# Fitting a minibinder to lumazine synthase

The surface this binder covered was made mainly of two loops and a helix. One loop presented a glutamate, a phenylalanine and a proline before running into the helix, while the other offered a short stretch of mostly small residues. They belonged to our target, 6,7-dimethyl-8-ribityllumazine synthase from Valsaceae.

The target sequence: MAASPAPPASPASNKAILGIGLRSNSEFPESVVMENLAQQTALAKEAGFSVDTYFVEPQDPSKTLDVIRKAIRSRPQWDGVMIGFGVRGDPAHTSLFELAVNTCIEEIKPVPRFAFNVSPGSTVEALMRVFT

The starting binder, 73 residues long: SEEELEKFLERARDDFEEFLEHYLEKGASPEEAREKLIKALARLYKDQYPGSDDEETYEAIKEALEEYLREQQ

Backbone model:
């Protein structure tokens, strides 16, 4: 069976990026986080990155692990992982950050590249820094 | 630039109420909530425009917030 008509040759391949983040934090309300995430996801797609973001529960390590594993299985492969600044940059979430990193290292094959944003609006900049 | 900051603030004004409610729900006083809002927006602006002047940005956001609050009387 021949594949569907191939799209015109793409000048850039699309990288699959697994995002792991928090819906809100002490600095930014959920609607602001979600609005900026949507904007950055669209800009990332224009730059060649397909970002799928999953949200974890800081107070529930078992549920967090379940979310991450489900996210890993949602695609056959991931080129990168972005762990959001709300997880990485808050000392209160150090063990959550460790769980996210180690689960991805152990369960994504081949081992993905990691990128880290520093604010809701810095996602595309971080991806460009790591993958170009 | 001044034009970029004005456009940023025009859009950011739509979020002022939700920012303030967010901080108040977390226990901030009204004065604390306003300061947290200004700092959060300054951080978002700095991300988009790293060469921006921090004091200028802070004062512009503060003025926009004060104008917003006057209109809510």
């Amino acid at each position: 069976m021949a594949a569907s008509p191939a799209p015109p040759a793409s000048p850039a391949s699309n990288k699959a990026i697994l995002g792991i983040g928090l819906r809100s934090n002490s600095e930014f309300p959920e609607s602001v986080v979600m609005e900026n995430l949507a904007q950055q996801t669209a800009l990332a797609k224009e730059a060649g990155f397909s970002v799928d973001t999953y949200f974890v529960e800081p107070q529930d390590p078992s549920k967090t692990l379940d979310v991450i594993r489900k996210a890993i299985r949602s695609r056959p492969q991931w080129d990168g992982v972005m762990i959001g600044f709300g997880v990485r940059g808050d000392p209160a979430h150090t063990s959550l950050f460790e769980l996210a990193v180690n689960t991805c290292i152990e369960e994504i094959k081949p081992v993905p590249r990691f990128a880290f944003n520093v604010s809701p609006g810095s996602t595309v900049e971080a991806l460009m820094r790591v993958f170009t | 630039s001044e034009e970029e900051l004005e456009k940023f603030l025009e859009r950011a004004r739509d979020d002022f109420e939700e920012f303030l409610e967010h901080y108040l729900e977390k226990g901030a006083s009204p004065e604390e909530a306003r300061e947290k809002l200004i700092k959060a927006l300054a951080r978002l602006y700095k991300d988009q425009y790293p060469g921006s002047d921090d004091e200028e940005t802070y004062e512009a956001i503060k003025e926009a917030l004060e104008e917003y609050l006057r209109e809510q009387q």

Every structure and outcome here was computationally predicted, and none was tested by experiment. The binder faced the target with its first two helices. Each round made one replacement in the current lead, meaning the best design so far, and a replacement was carried forward only if predicted affinity increased.

## Round 1: Leucine in place of Phe19

With leucine in place of Phe19, on the binder's first helix, predicted affinity decreased. The ring had rested against the target's Phe28, Pro29 and Val32. Leucine kept the latter two but lost Phe28, suggesting that hydrophobic character needed enough reach to go with it.

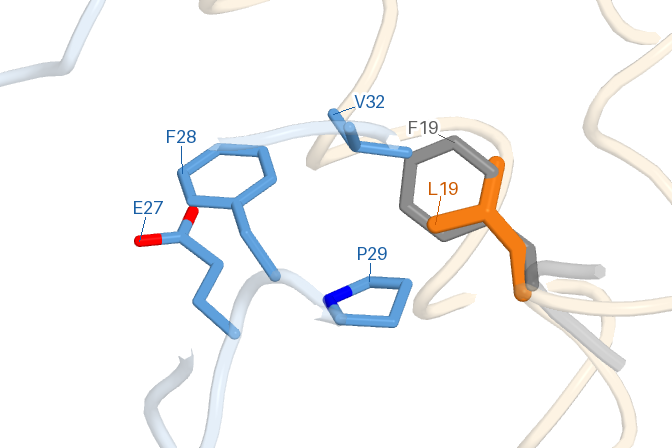
Leucine (orange) in place of Phe19 (gray), with target residues Phe28, Pro29 and Val32 in blue. Throughout, dashed lines are the polar contacts of just the one model drawn; the text counts only contacts that most of the models share.

## Round 2: Phenylalanine in place of Leu44

On the second helix, phenylalanine in place of Leu44 decreased predicted affinity. Leucine had touched both target loops, at Phe28 and Pro120. The ring kept Pro120 but traded Phe28 for the target's Asn36, apparently a poor exchange of a nonpolar partner for a polar one.

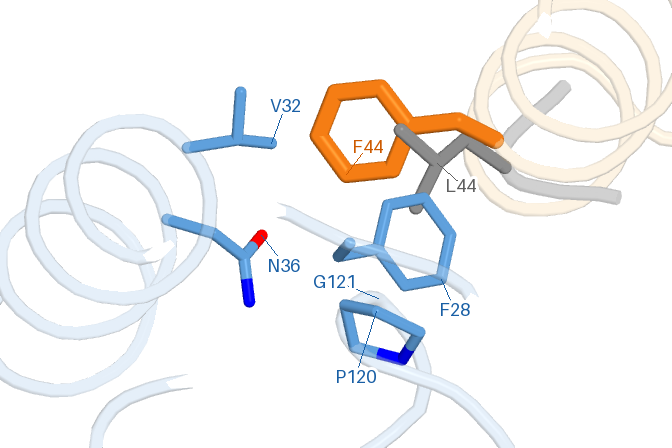
Phenylalanine in place of Leu44, beside target Phe28, Asn36 and Pro120.

## Round 3: Histidine in place of Asp15

Predicted affinity increased with histidine in place of Asp15, and this design became the current lead. The aspartate, on the first helix, had touched target Val32 while holding its negative charge near target Glu35. Histidine lay against the target's Ser31, Val32 and Glu35, hydrogen bonding to the serine and the glutamate.

Turning a repulsion into hydrogen bonds probably helped. Elsewhere, the binder's Leu44 and Gln48 both gained contact with target Asn36.

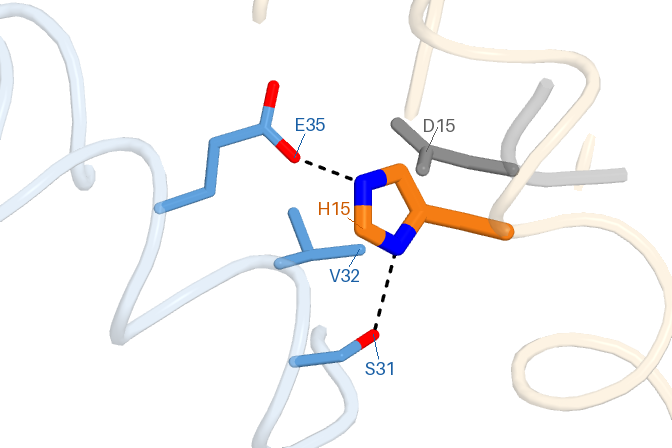
Histidine in place of Asp15, beside target Ser31, Val32 and Glu35.

## Round 4: Leucine in place of Glu18

Leucine in place of Glu18 brought a decrease in predicted affinity. This first-helix glutamate had touched target Pro29 and hydrogen bonded to both the side chain and backbone of target Ser31. Leucine, whose side chain cannot form such bonds, kept only Pro29. The binder's His15 also let go of Ser31, so the cost may have extended to a neighbor.

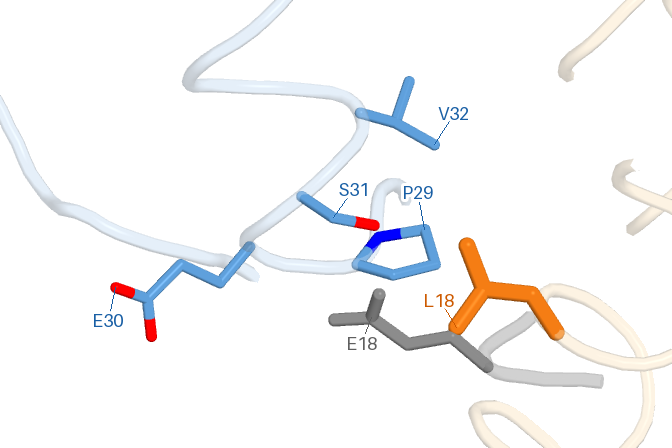
Leucine in place of Glu18, near target Pro29 and Ser31.

## Round 5: Serine in place of His22

One turn further along, serine in place of His22 decreased predicted affinity. Histidine had covered the target's Phe28 and Pro29 and bonded to the backbone of its Asn25. Serine, presumably too short, made no lasting contact with the target.

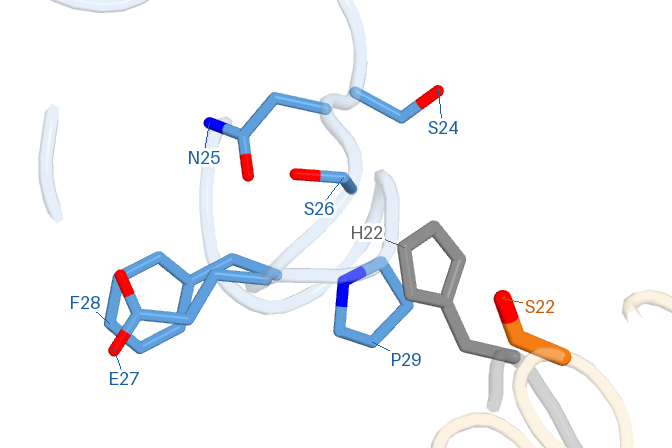
Serine in place of His22, near target Asn25, Phe28 and Pro29.

## Round 6: Serine in place of Asp47

Serine in place of Asp47, on the second helix, increased predicted affinity and joined His15 in the current lead. Aspartate had pressed against target Ser119 and hydrogen bonded to it, whereas serine kept just the bond. The binder's Ala40 gained contact with target Glu27, and its Gln48 lost the bond to target Asn36.

These contacts did not clearly explain the gain. Perhaps a small neutral group cost less to withdraw from water than a charged one.

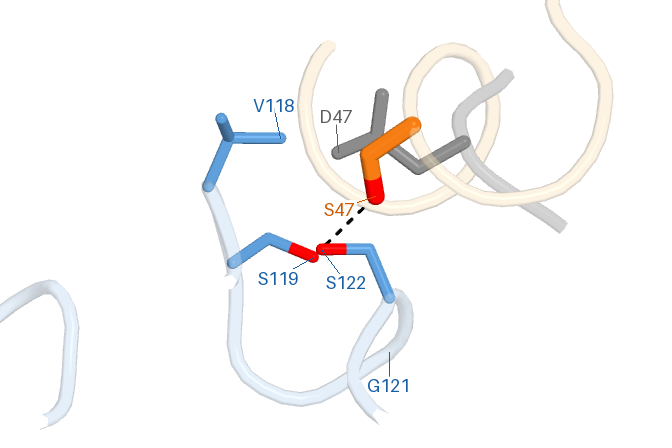
Serine in place of Asp47, beside target Val118, Ser119 and Gly121.

## Round 7: Glutamate in place of Arg43

Predicted affinity decreased sharply with glutamate in place of Arg43. From the second helix, arginine had formed a salt bridge with target Glu27, leaned on target Phe85 and bonded to the backbone of target Val118. Glutamate gave all of this up and set a negative charge beside Glu27, likely adding repulsion.

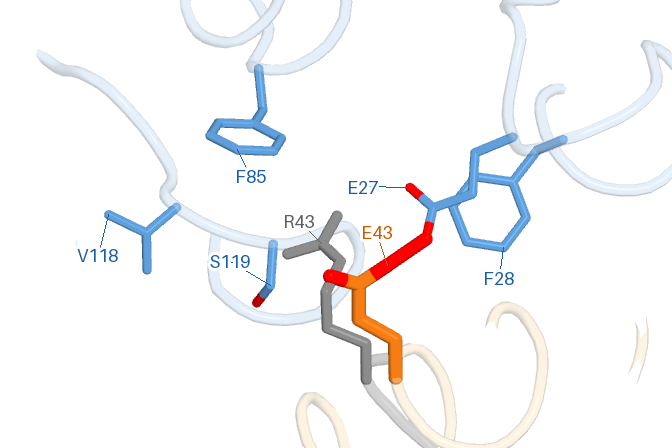
Glutamate in place of Arg43, with target Glu27, Phe85 and Val118.

## Round 8: Lysine in place of Ser47

Lysine in place of Ser47 produced a large decrease in predicted affinity. It touched target Ser119 but lacked serine's hydrogen bond, and the binder's Leu44 and Gln48 lost target Pro120 and Gly121, respectively. The long, charged side chain seemed to unsettle the fit along this loop.

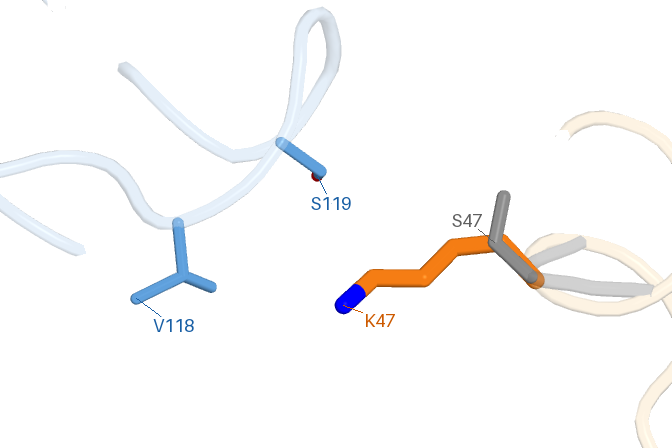
Lysine in place of Ser47 near target Val118 and Ser119, with the earlier binder overlaid on the new pose.

## Round 9: Glycine in place of His15

With glycine in place of His15, predicted affinity decreased steeply. Having no side chain, glycine held none of histidine's contacts with target Ser31, Val32 and Glu35. Its flexibility may also have weakened the binder's helix.

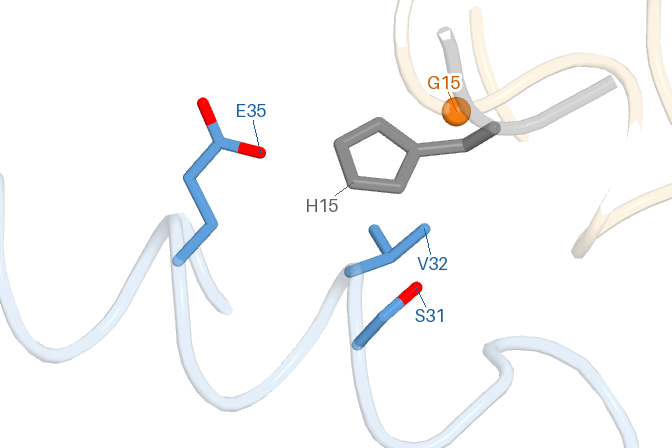
Glycine in place of His15, opposite target Ser31, Val32 and Glu35.

## Round 10: Valine in place of Ala40

Valine in place of Ala40, on the second helix, greatly decreased predicted affinity. Both residues touched target Glu27 and Phe28, but the binder's His15 and Glu18 each lost a hydrogen bond to target Ser31. Extra bulk here may have shifted how the other helix sat.

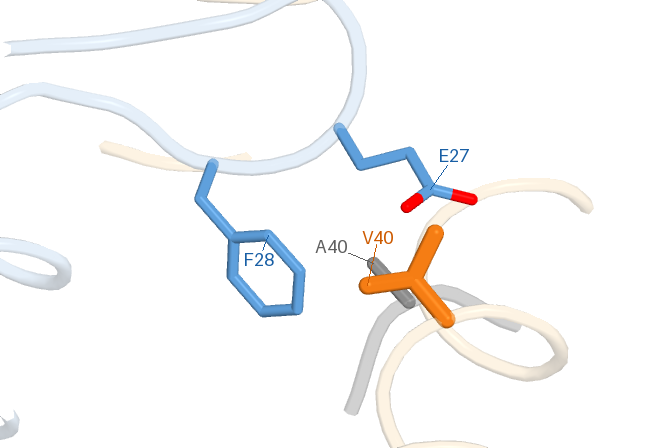
Valine in place of Ala40, beside target Glu27 and Phe28.

## Round 11: Valine in place of Leu44

Valine in place of Leu44 led to a large decrease in predicted affinity. It retained the target's Phe28 and Pro120 but lost Asn36, and the binder's Glu18 loosened its hold on target Ser31. Since both a larger and a smaller side chain had fared worse, leucine's particular shape appeared to matter.

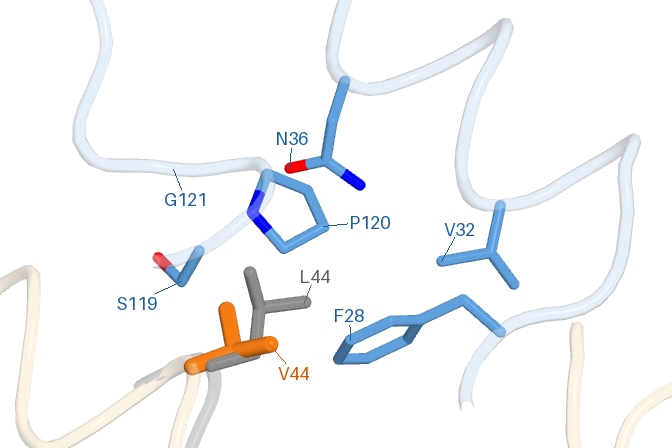
Valine in place of Leu44, with target Phe28, Asn36 and Pro120.

## Round 12: Leucine in place of Phe19

Leucine in place of Phe19 came up again, now alongside His15 and Ser47, and predicted affinity decreased sharply. Contact with target Phe28 vanished as before, while Pro29 and Val32 stayed covered. The binder's Glu18 lost its bond to the backbone of target Ser31 and, this time, its packing there too. Binder Gln48 also left target Gly121, and these wider losses might account for the larger penalty.

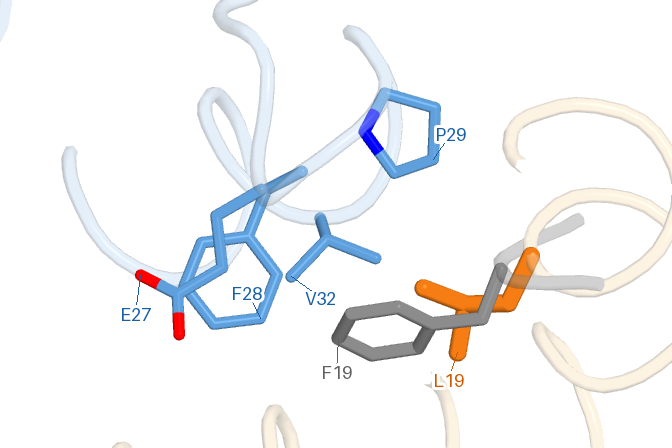
Leucine in place of Phe19, beside target Phe28, Pro29 and Val32.

## Round 13: Arginine in place of His15

Predicted affinity decreased with arginine in place of His15. Arginine formed a salt bridge with target Glu35 and still touched target Ser31 and Val32. However, histidine's hydrogen bond to Ser31 was gone, and the binder's Glu18 lost packing on target Pro29 and Ser31. Matching the charge apparently did not repay the poorer fit.

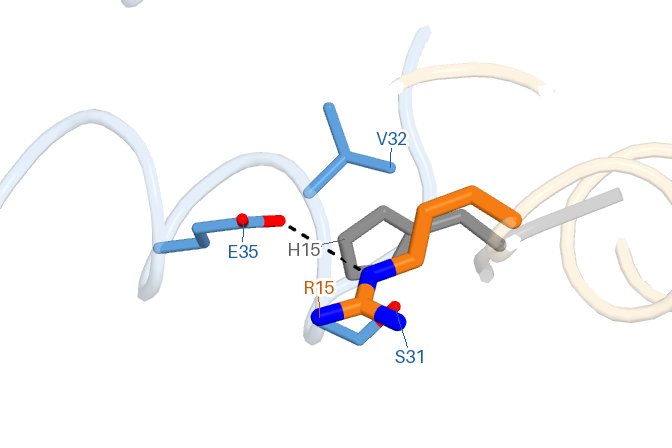
Arginine in place of His15, with target Ser31, Val32 and Glu35.

## Round 14: Arginine in place of His22

Arginine in place of His22 decreased predicted affinity. On the target, it kept the Asn25 backbone bond and the Pro29 contact, but bonded to the backbone of Phe28 instead of packing against that residue. The binder's Glu18 and Tyr23 lost packing as well, which may have outweighed the new hydrogen bonding.

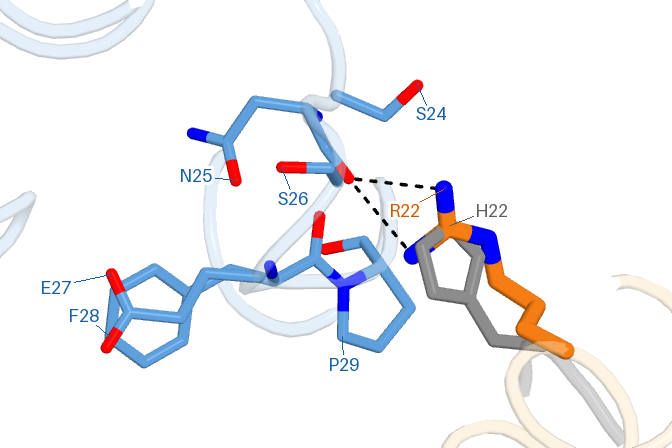
Arginine in place of His22, near target Asn25, Phe28 and Pro29.

## Round 15: Asparagine in place of Ala40

With asparagine in place of Ala40, the decrease in predicted affinity was large. Asparagine kept alanine's contacts with target Glu27 and Phe28 and even added a bond to the Glu27 backbone, so the contacts left the result unexplained. As with valine, there may have been too little room.

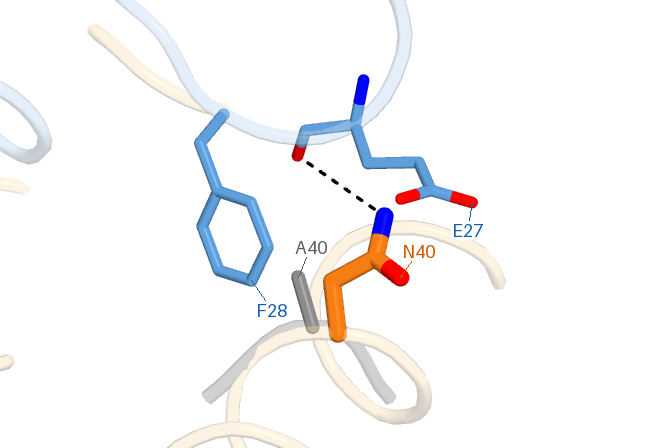
Asparagine in place of Ala40, beside target Glu27 and Phe28.

## Round 16: Arginine in place of Lys26

Arginine in place of Lys26 left predicted affinity essentially unchanged, and lysine stayed. From the first helix, both merely grazed target Asn25 and Ser26, consistent with a position at the rim of the interface.

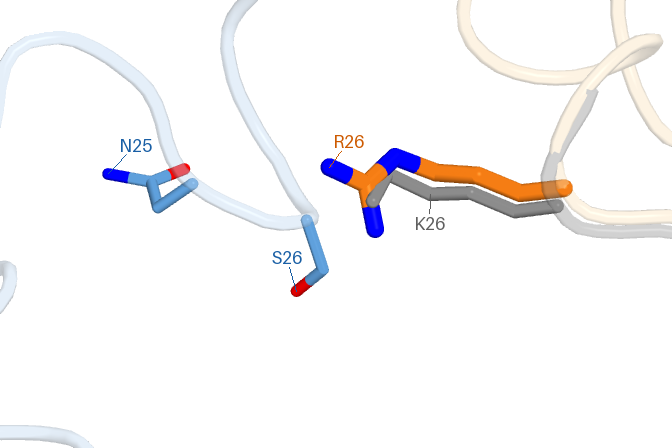
Arginine in place of Lys26, near target Asn25 and Ser26.

## Round 17: Lysine in place of Tyr23

Lysine in place of Tyr23, on the first helix, decreased predicted affinity substantially. Tyrosine had lain against target Glu27 and bonded to its backbone. Lysine bonded to the backbone of target Ser26 as well as Glu27, but lost the packing, while binder Ser47 lost its bond to target Ser119. The ring's broad surface was probably hard to replace.

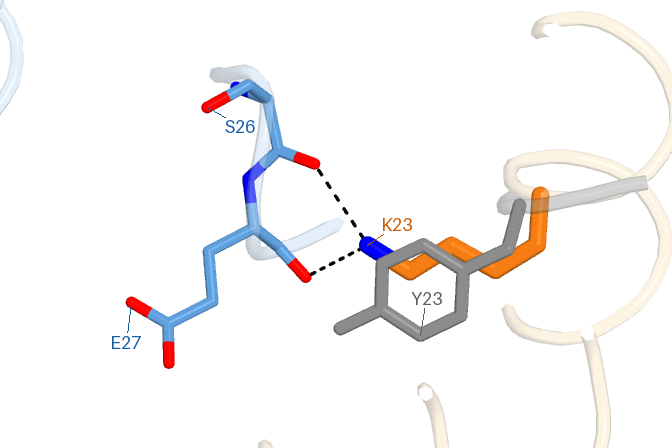
Lysine in place of Tyr23, beside target Ser26 and Glu27.

## Round 18: Lysine in place of Arg43

With lysine in place of Arg43, predicted affinity decreased. The salt bridge to target Glu27 survived, but the contacts with target Phe85 and Val118 did not. The penalty was milder than with glutamate, suggesting that positive charge supplied part of arginine's value, with its longer reach and flat tip adding more.

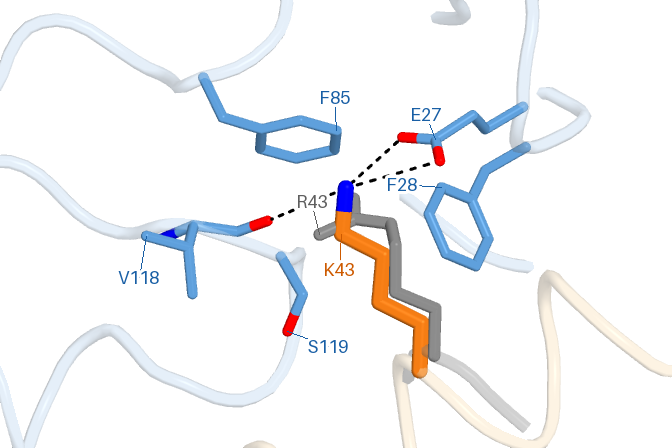
Lysine in place of Arg43, with target Glu27, Phe85 and Val118.

## Histidine in place of Asp15, serine in place of Asp47

The best design carried these two replacements. Its predicted affinity was far above that of the start, and its interface was modelled with confidence.

Its sequence: SEEELEKFLERARDHFEEFLEHYLEKGASPEEAREKLIKALARLYKSQYPGSDDEETYEAIKEALEEYLREQQ

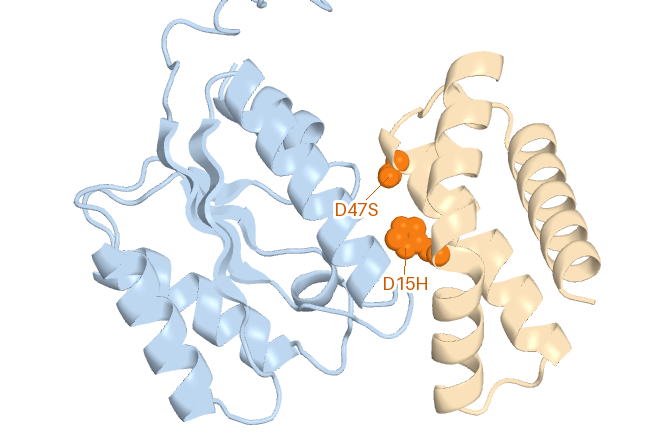
The whole final complex, with the target pale blue, the binder pale orange and the changed side chains, His15 and Ser47, as orange spheres.

So what did this target want? The predictions favored close packing around its Glu27, Phe28 and Pro29, supplied by rings at binder positions 19, 22 and 23, a small alanine at 40 and leucine at 44. Around that core they favored well-placed polar groups: histidine at 15 and glutamate at 18 sharing target Ser31, arginine at 43 linking the two target loops, and a small, neutral serine at 47 for target Ser119.

They disfavored negative charge beside the target's Glu27 or Glu35, added bulk at binder positions 40 and 47, and replacements that gave up packing on target Phe28, even in return for a new hydrogen bond.